A binder for this site has to cover exposed aliphatic and aromatic side chains on several helices while also accommodating the charged and polar groups among them. The target is a bacterial RNA polymerase sigma factor 70 region 4 type 2 domain-containing protein, and the binder is a helical miniprotein of 91 residues. Every structure and binding effect described here is predicted by computation, not measured.

Target sequence: MNNETFTRVAEKIRELHSSYADILSLKFFYYYEDEEISRILNITPENVRTRLHRARKSLIRLLSQEQEATNHE

Starting binder: MSAEDEREERIIAYLLMVLSVLKYSGRKMASGESKATEEDVEEDKKVTELVTKLLEELRKNHPDLFERAVRKKRARKKKAKEETGEEDEEE

Predicted starting complex, target first:
């Protein structure tokens, strides 16, 4: 029933590029501020914001595709 | 605690993280700080509905694991700081 959907969603999150997964986790799982993320990843704060934007869109698109695939099956 | 329980708790934790991402994304679009297309808004809506539905089902089917994930989320947030764009308390 819903167990299969949970498994596919978890797999899709794991398919996310590792650099996107890392920055999303730092910001939204571990609650680091952008300046801390900048130091941890050794990138500029502007680059943190750009990567967060791209990572969010990539995650949302992946999950949107999963919903459509699940609905057909 | 079994390995299956740990995996399910981790799935709940990831979905809670995704919900935080969606709330952040929604605030940026509503404030006008991010120029969002109609397609972006529609994708955000679809995923928000999916994640919210899955979380509610997990809360009903696995209430103890759900509470554990929420408590661990609160502990991580308390450790980090109160001013990172989220409240100390969660609904």
């Amino acid at each position: 029933m819903n167990n299969e959907t949970f498994t596919r969603v978890a797999e899709k999150i794991r398919e996310l590029h590792s650099s996107y997964a890392d920055i999303l986790s730092l910001k939204f799982f571990y609650y680091y501020e952008d300046e801390e993320i900048s130091r941890i990843l050794n990138i500029t704060p502007e680059n943190v914001r750009t990567r967060l934007h791209r990572a969010r869109k990539s995650l949302i698109r992946l999950l949107s595709q999963e919903q459509e695939a699940t609905n057909h099956e | 605690m079994s390995a299956e329980d740990e995996r399910e708790e981790r799935i709940i934790a990831y979905l809670l993280m995704v919900l935080s991402v969606l709330k952040y994304s929604g605030r940026k679009m509503a404030s006008g700080e991010s120029k969002a297309t109609e397609e972006d808004v529609e994708e955000d809506k679809k995923v928000t509905e999916l994640v919210t539905k899955l979380l509610e089902e997990l809360r009903k089917n696995h209430p103890d694991l759900f509470e554990r994930a929420v408590r661990k989320k609160r502990a991580r947030k308390k450790k980090a700081k109160e001013e990172t764009g989220e409240e100390d308390e969660e609904e």

Each design is made from the current lead and compared with it, beginning with the starting binder. Mutations and numbered positions always refer to the binder.

## Design 1: S20F and R76N

S20F replaces a helix 1 serine lying against target Phe28. R76N replaces a helix 3 arginine that rests on target Phe29, Tyr30 and Tyr31 and hydrogen-bonds to the Phe29 backbone. The predicted effect is negative. The phenylalanine keeps Phe28 and adds Tyr31, while the asparagine retains the hydrogen bond but no longer lies against Phe29. A shorter side chain may cover this aromatic patch less well, though either mutation could be responsible.

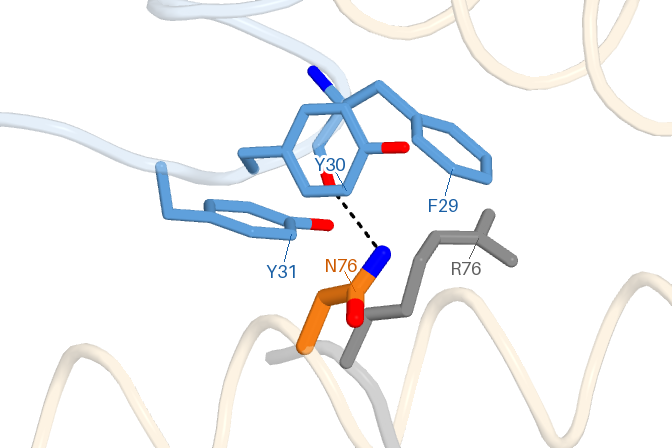
R76N beside target Phe29, Tyr30 and Tyr31, with the old side chain gray, the new one orange and target residues blue. Only one of the repeated predictions is pictured each time, with dashes for its possible hydrogen bonds; the description keeps to bonds found in a majority of the models.

## Design 2: E57L and R76D

E57L changes a helix 2 glutamate that grazes target Phe6, and R76D puts aspartate in place of the arginine on the aromatic patch. Computed binding goes down sharply. The binder cannot be placed reliably on the target, so there are no new contacts to interpret, and the loss cannot be assigned to either mutation.

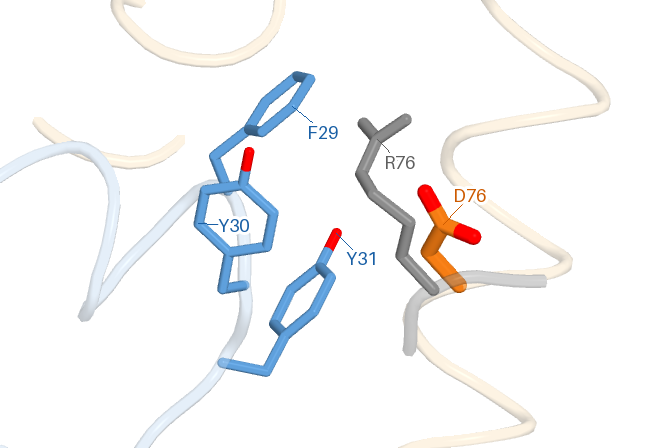
R76D with target Phe29, Tyr30 and Tyr31.

## Design 3: V47F and L58V

In helix 2, V47F enlarges a valine seated against target Ile60, Leu63 and Ser64, while L58V shortens a leucine touching target Phe6. The pair is predicted to be harmful. Both positions keep their partners, but the salt bridge from binder Asp40 to target Lys57 disappears, as does the contact of binder Val18 with Leu63. The bulky ring may push the helices out of register, although its effect is not isolated.

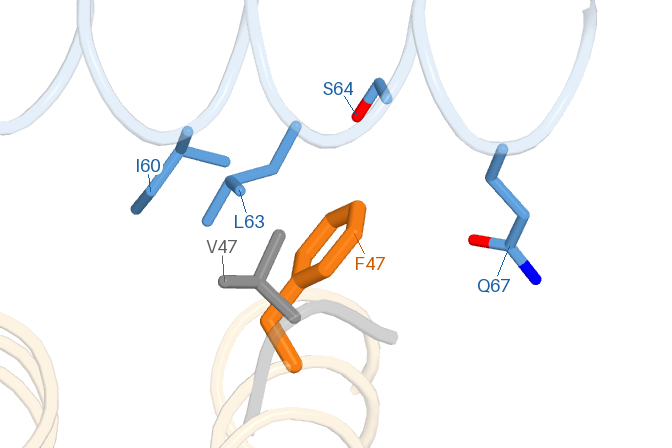
V47F among target Ile60, Leu63, Ser64 and Gln67.

## Design 4: V47L and L50S

V47L lengthens the same valine, and L50S removes a helix 2 leucine that leans on target Gln67. Computed binding goes down. The new leucine keeps target Ile60 and Leu63 but loses Ser64, and the serine hydrogen-bonds to Gln67. Binder Lys46 also loses its salt bridge to target Glu68. Crowding at position 47 and lost nonpolar surface at position 50 are both plausible causes.

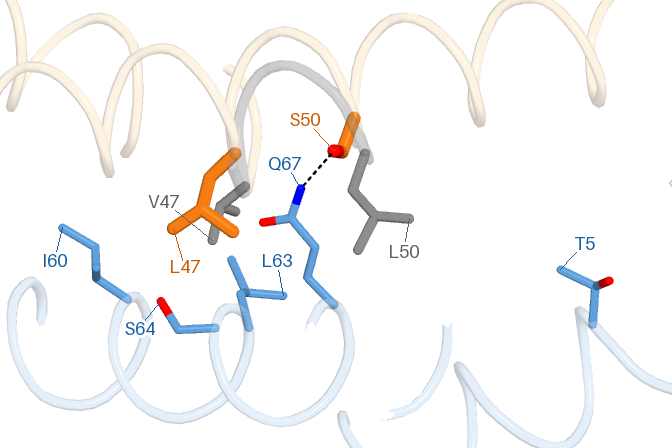
V47L and L50S with target Ile60, Leu63, Ser64 and Gln67.

## Design 5: L15F and L54I

L15F alters a helix 1 leucine that only just reaches target Val9, and L54I reshapes a helix 2 leucine on target Phe6 and Val9. The predicted effect is neutral. Both new side chains meet Phe6 and Val9, and the isoleucine adds target Met1. Salt bridges to target Lys57 and Glu68 are lost, perhaps offsetting the extra nonpolar contact.

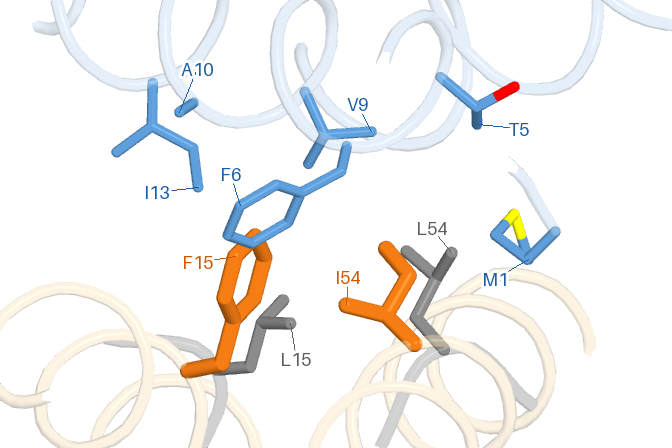
L54I and L15F near target Met1, Phe6 and Val9.

## Design 6: I11V and V21L

Within helix 1, I11V trims an isoleucine on target Ala10, and V21L extends a valine set among target Phe28, Arg56 and Leu59. Together they are predicted to be harmless, without benefit. Position 11 adds target Phe6, while position 21 trades Leu59 for target Leu24. These conservative swaps seem to rearrange the hydrophobic contact without improving it.

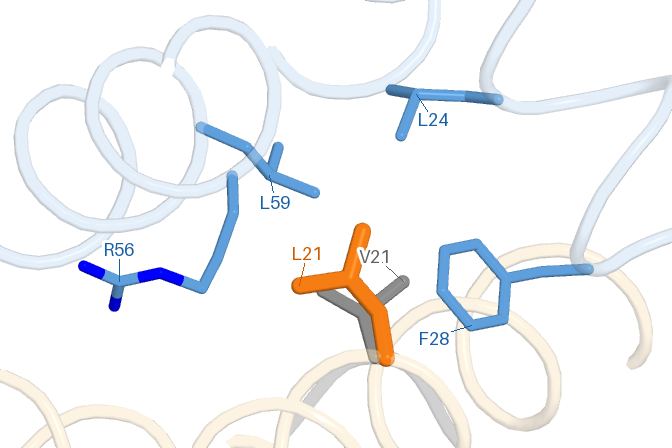
V21L among target Leu24, Phe28, Arg56 and Leu59.

## Design 7: R76E

R76E alone reverses the charge of the arginine spanning target Phe29, Tyr30 and Tyr31. Computed binding holds about level. Glutamate stays against Phe29 and Tyr30 but gives up Tyr31 and the backbone hydrogen bond. Neither that bond nor the positive charge appears essential, so the losses in designs 1 and 2 more likely reflect shorter side chains or the accompanying mutations.

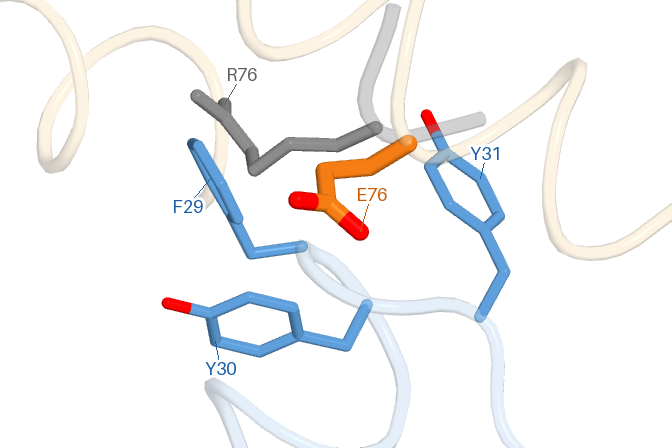
R76E next to target Phe29, Tyr30 and Tyr31.

## Design 8: L50Q

L50Q exchanges the leucine on target Gln67 for a polar residue of similar size. This mutation is predicted to be harmful. Glutamine hydrogen-bonds to Gln67, but binder Val18 leaves target Leu63 and the salt bridge from binder Lys46 to target Glu68 breaks, just as in design 4. A hydrogen bond that competes with water is probably poor compensation for the leucine's nonpolar contact.

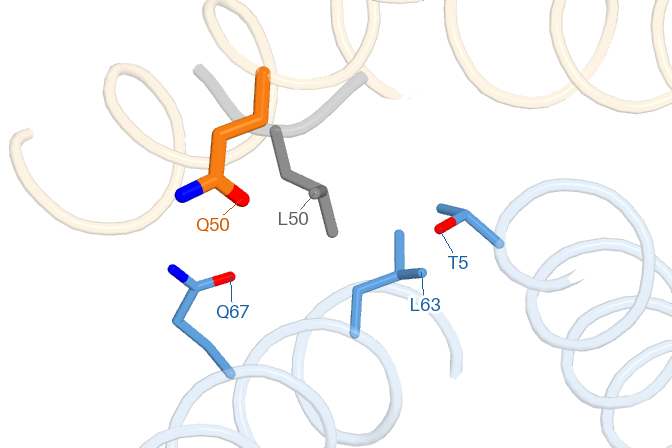
L50Q with target Thr5, Leu63 and Gln67.

## Design 9: D44W

D44W puts tryptophan in place of a helix 2 aspartate that grazes target Ile60. The predicted effect is strongly positive, and this design becomes the current lead. The tryptophan also only skims Ile60. Binder Ser25 gains a hydrogen bond to target Arg56, but that bond appears in poorer designs too. The contacts do not explain so large a gain, though removing a charge beside a hydrophobic surface may contribute.

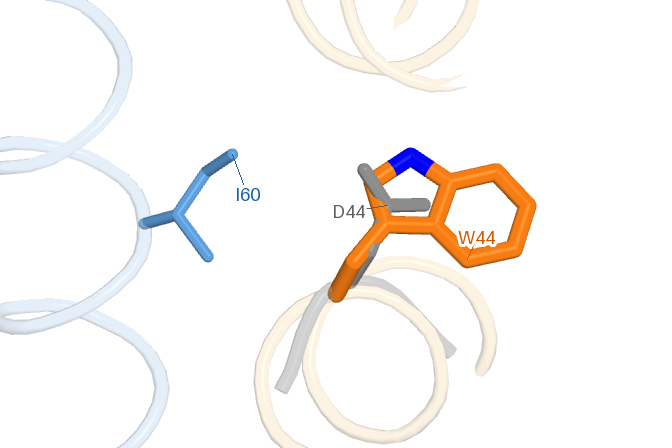
D44W beside target Ile60.

## Design 10: Y24Q and S34E

Y24Q replaces a helix 1 tyrosine lying on target Phe28 and Arg56, and S34E replaces a loop serine at the edge of target His53. Computed binding scarcely moves, and neither mutation is kept. The glutamine retains Phe28 and hydrogen-bonds to Arg56. The glutamate hydrogen-bonds to His53 and forms a salt bridge with Arg56. Losing the ring may cancel a gain from these polar links, or both changes may matter little.

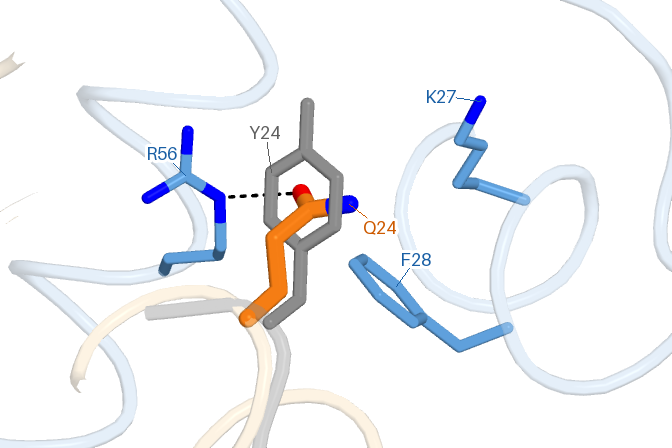
Y24Q with target Lys27, Phe28 and Arg56.

## Design 11: S34E and V47A

S34E again changes the serine near target His53, now with V47A, which shrinks the valine on target Ile60, Leu63 and Ser64. Computed binding goes up, and both mutations join D44W in the current lead. The glutamate again engages His53 and target Arg56. Alanine keeps Ile60 and Leu63, and binder Trp44 now settles onto Ile60. Charge pairing and a closer approach of helix 2 could each contribute, but their shares are not separated.

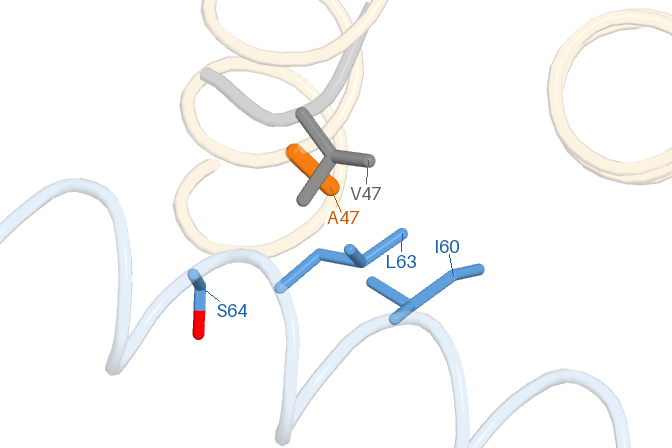
V47A facing target Ile60, Leu63 and Ser64.

## Design 12: A13L and A80I

A13L enlarges a helix 1 alanine in marginal contact with target Phe29, and A80I enlarges one in helix 3 that skims target Tyr30 and Tyr31. The predicted effect is negative. Leucine meets Phe29 and isoleucine meets Tyr31, but binder Arg76 loses its backbone hydrogen bond and binder Val51 leaves target Leu63. Added bulk at the aromatic patch may disturb the fit elsewhere.

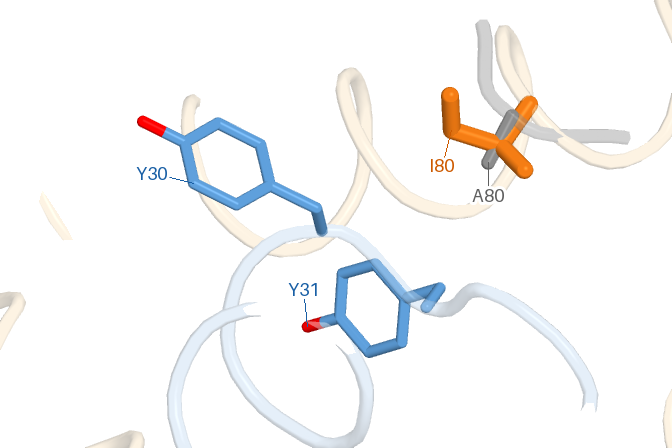
A80I near target Tyr30 and Tyr31.

## Design 13: E8I

E8I removes a helix 1 glutamate that hydrogen-bonds to target Asn3. The change is predicted to be harmless, but it brings no gain and is not kept. Isoleucine finds no lasting partner on the target, which suggests that the hydrogen bond is worth little.

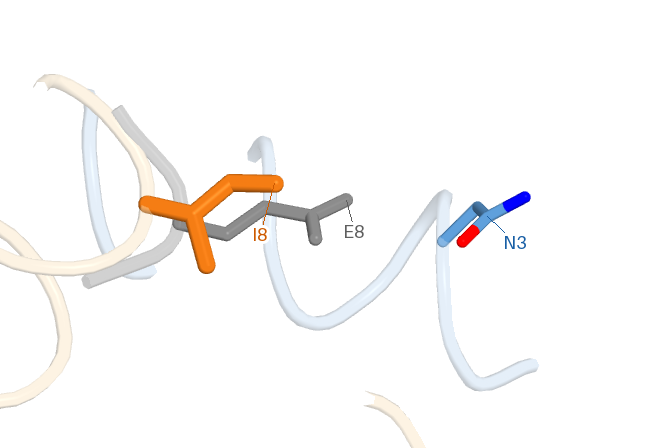
E8I with target Asn3.

## Design 14: S25T and L54I

S25T adds a methyl group to the helix 1 serine bonded to target Arg56, and L54I again reshapes the leucine on target Phe6 and Val9. Computed binding is essentially unchanged. Threonine preserves the hydrogen bond and reaches target Ile60, while isoleucine adds target Thr5. Both appear to do much the same job as the residues they replace.

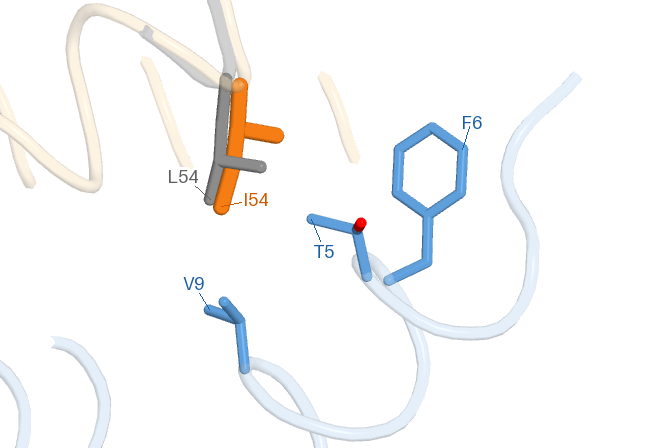
L54I against target Thr5, Phe6 and Val9.

## Design 15: E8H

E8H places histidine where glutamate bonds to target Asn3. The predicted effect is neutral. Histidine makes no persistent target contact, although several helix 2 residues now meet target Met1. As with isoleucine, the result implies that position 8 contributes little.

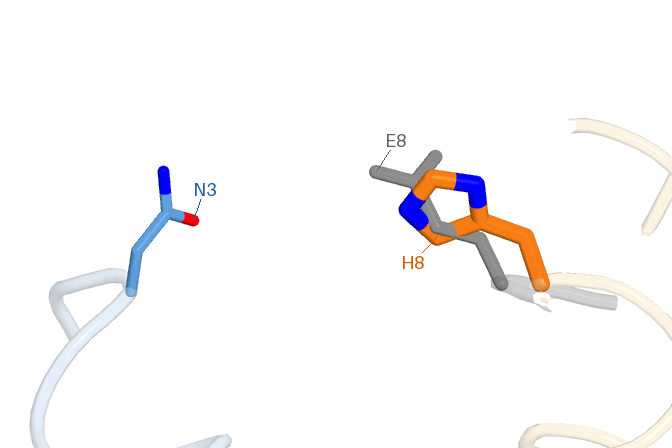
E8H with target Asn3.

## Design 16: A47Y and K77R

A47Y replaces the alanine on target Ile60 and Leu63, and K77R replaces a helix 3 lysine on target Tyr31. The pair is predicted to be very harmful. Arginine keeps Tyr31, but the tyrosine leaves Ile60 and lies along target Leu63, Ser64 and Gln67. Binder Trp44 loses its hold on Ile60 too. Crowding is the likelier cause, since every design that enlarges position 47 fares worse, though each carries a second mutation.

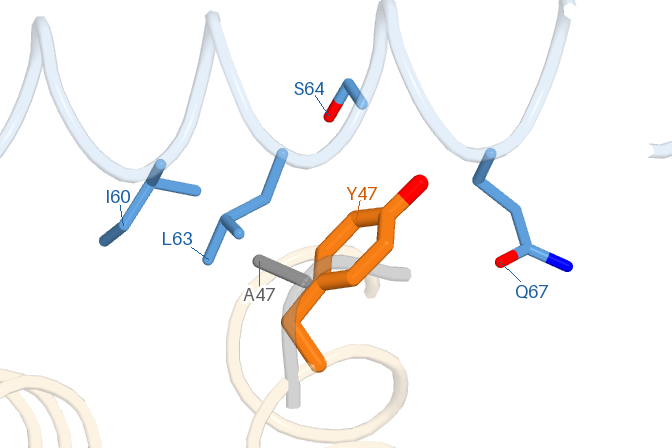
A47Y among target Ile60, Leu63, Ser64 and Gln67.

## Design 17: E8I and Y14L

E8I again removes the glutamate bonded to target Asn3, while Y14L replaces a helix 1 tyrosine resting on target Ile13. The combination is predicted to be helpful, and both mutations enter the current lead. Leucine covers target Ala10 as well as Ile13, and binder Leu50 now reaches target Val9. Because E8I alone is neutral and still finds no stable partner, Y14L probably supplies the gain. A branched aliphatic side chain may fit this aliphatic surface better than a flat phenol.

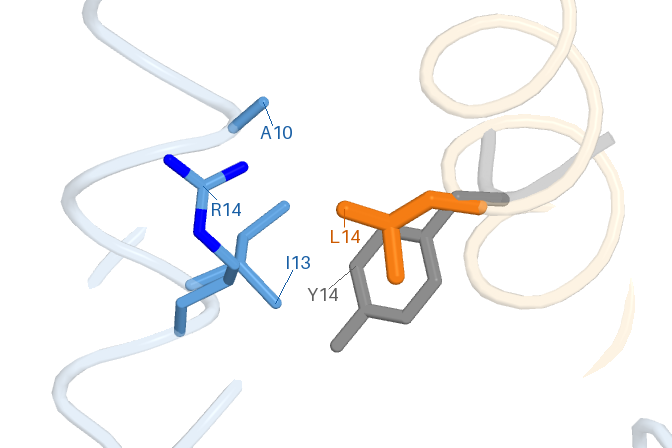
Y14L beside target Ala10, Ile13 and Arg14.

## Design 18: S2T and L15F

S2T changes a serine near the binder's amino terminus that has no regular target partner. L15F enlarges a leucine lightly brushing target Phe6, Val9 and Ile13. Computed binding stays about the same. The threonine remains unengaged, while the ring lies against those residues and target Ala10. As in design 5, the added contact brings no predicted benefit, and the reason is unclear.

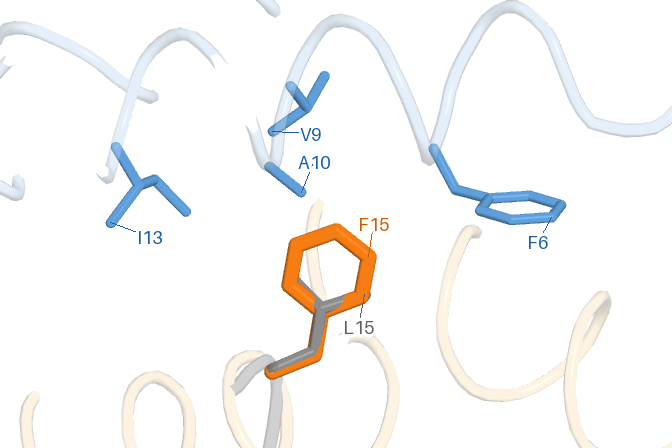
L15F with target Phe6, Val9, Ala10 and Ile13.

## Design 19: K73A

K73A truncates a helix 3 lysine lying along target Tyr31. The predicted effect is negligible, and the current lead stands. Alanine hardly reaches the ring, so this contact seems dispensable, perhaps because binder Arg76 and Lys77 also cover Tyr31.

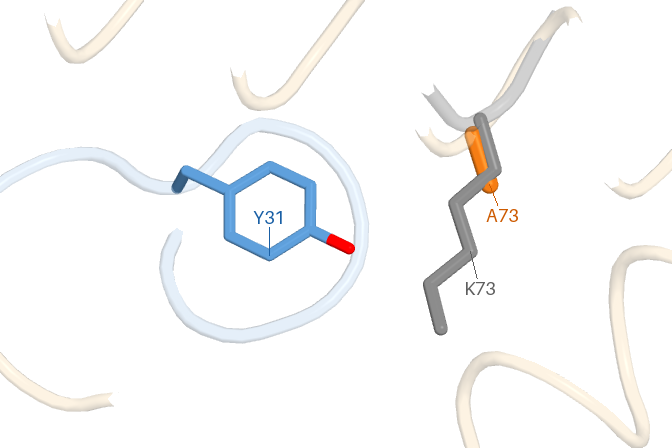
K73A next to target Tyr31.

## What the predictions favor

Design 17 is the best overall. It carries E8I, Y14L, S34E, D44W and V47A, its interface is modelled with confidence, and its predicted binding is far better than that of the starting binder.

Final binder: MSAEDERIERIIALLLMVLSVLKYSGRKMASGEEKATEEDVEEWKKATELVTKLLEELRKNHPDLFERAVRKKRARKKKAKEETGEEDEEE

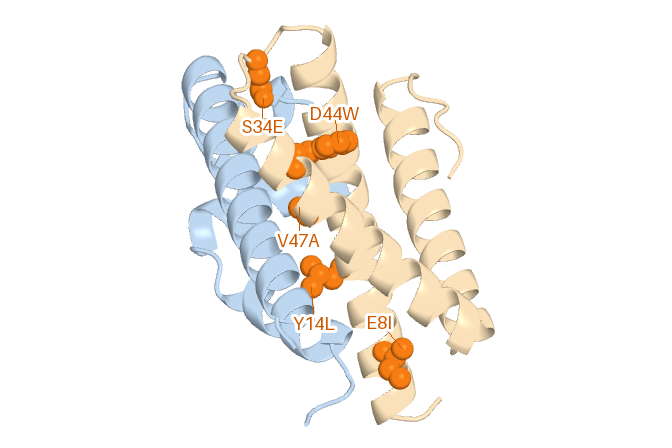
The whole final complex, with the target pale blue, the binder pale orange and side chains that differ from the start as orange spheres.

The predictions favor a largely aliphatic face formed by binder helices 1 and 2. Binder Ile11, Leu14, Leu54 and Leu58 cover the target surface around Phe6, Val9, Ala10 and Ile13, with leucine preferred to tyrosine at position 14. Binder Met17, Val21 and Tyr24 gather around target Phe28. Binder Val18, Leu22, Trp44, Ala47, Leu50 and Val51 cover target Leu59, Ile60 and Leu63. Here the favored choices are tryptophan over aspartate at position 44, leucine at 50 and, less certainly, a small side chain at 47.

Around this face, the best model pairs opposite charges: binder Glu34, Asp40 and Glu43 meet target Arg56, Lys57 and Arg61, and binder Lys46 meets target Glu68. Helix 3 lies on the target's aromatic patch, where either arginine or glutamate serves at position 76. Positions 8 and 73 tolerate the replacements tried.

The predictions disfavor a polar residue at position 50. On the evidence of paired mutations only, they also caution against bulk at 47, short polar side chains at 76 and larger residues at 13, 20 or 80 beside the aromatic patch.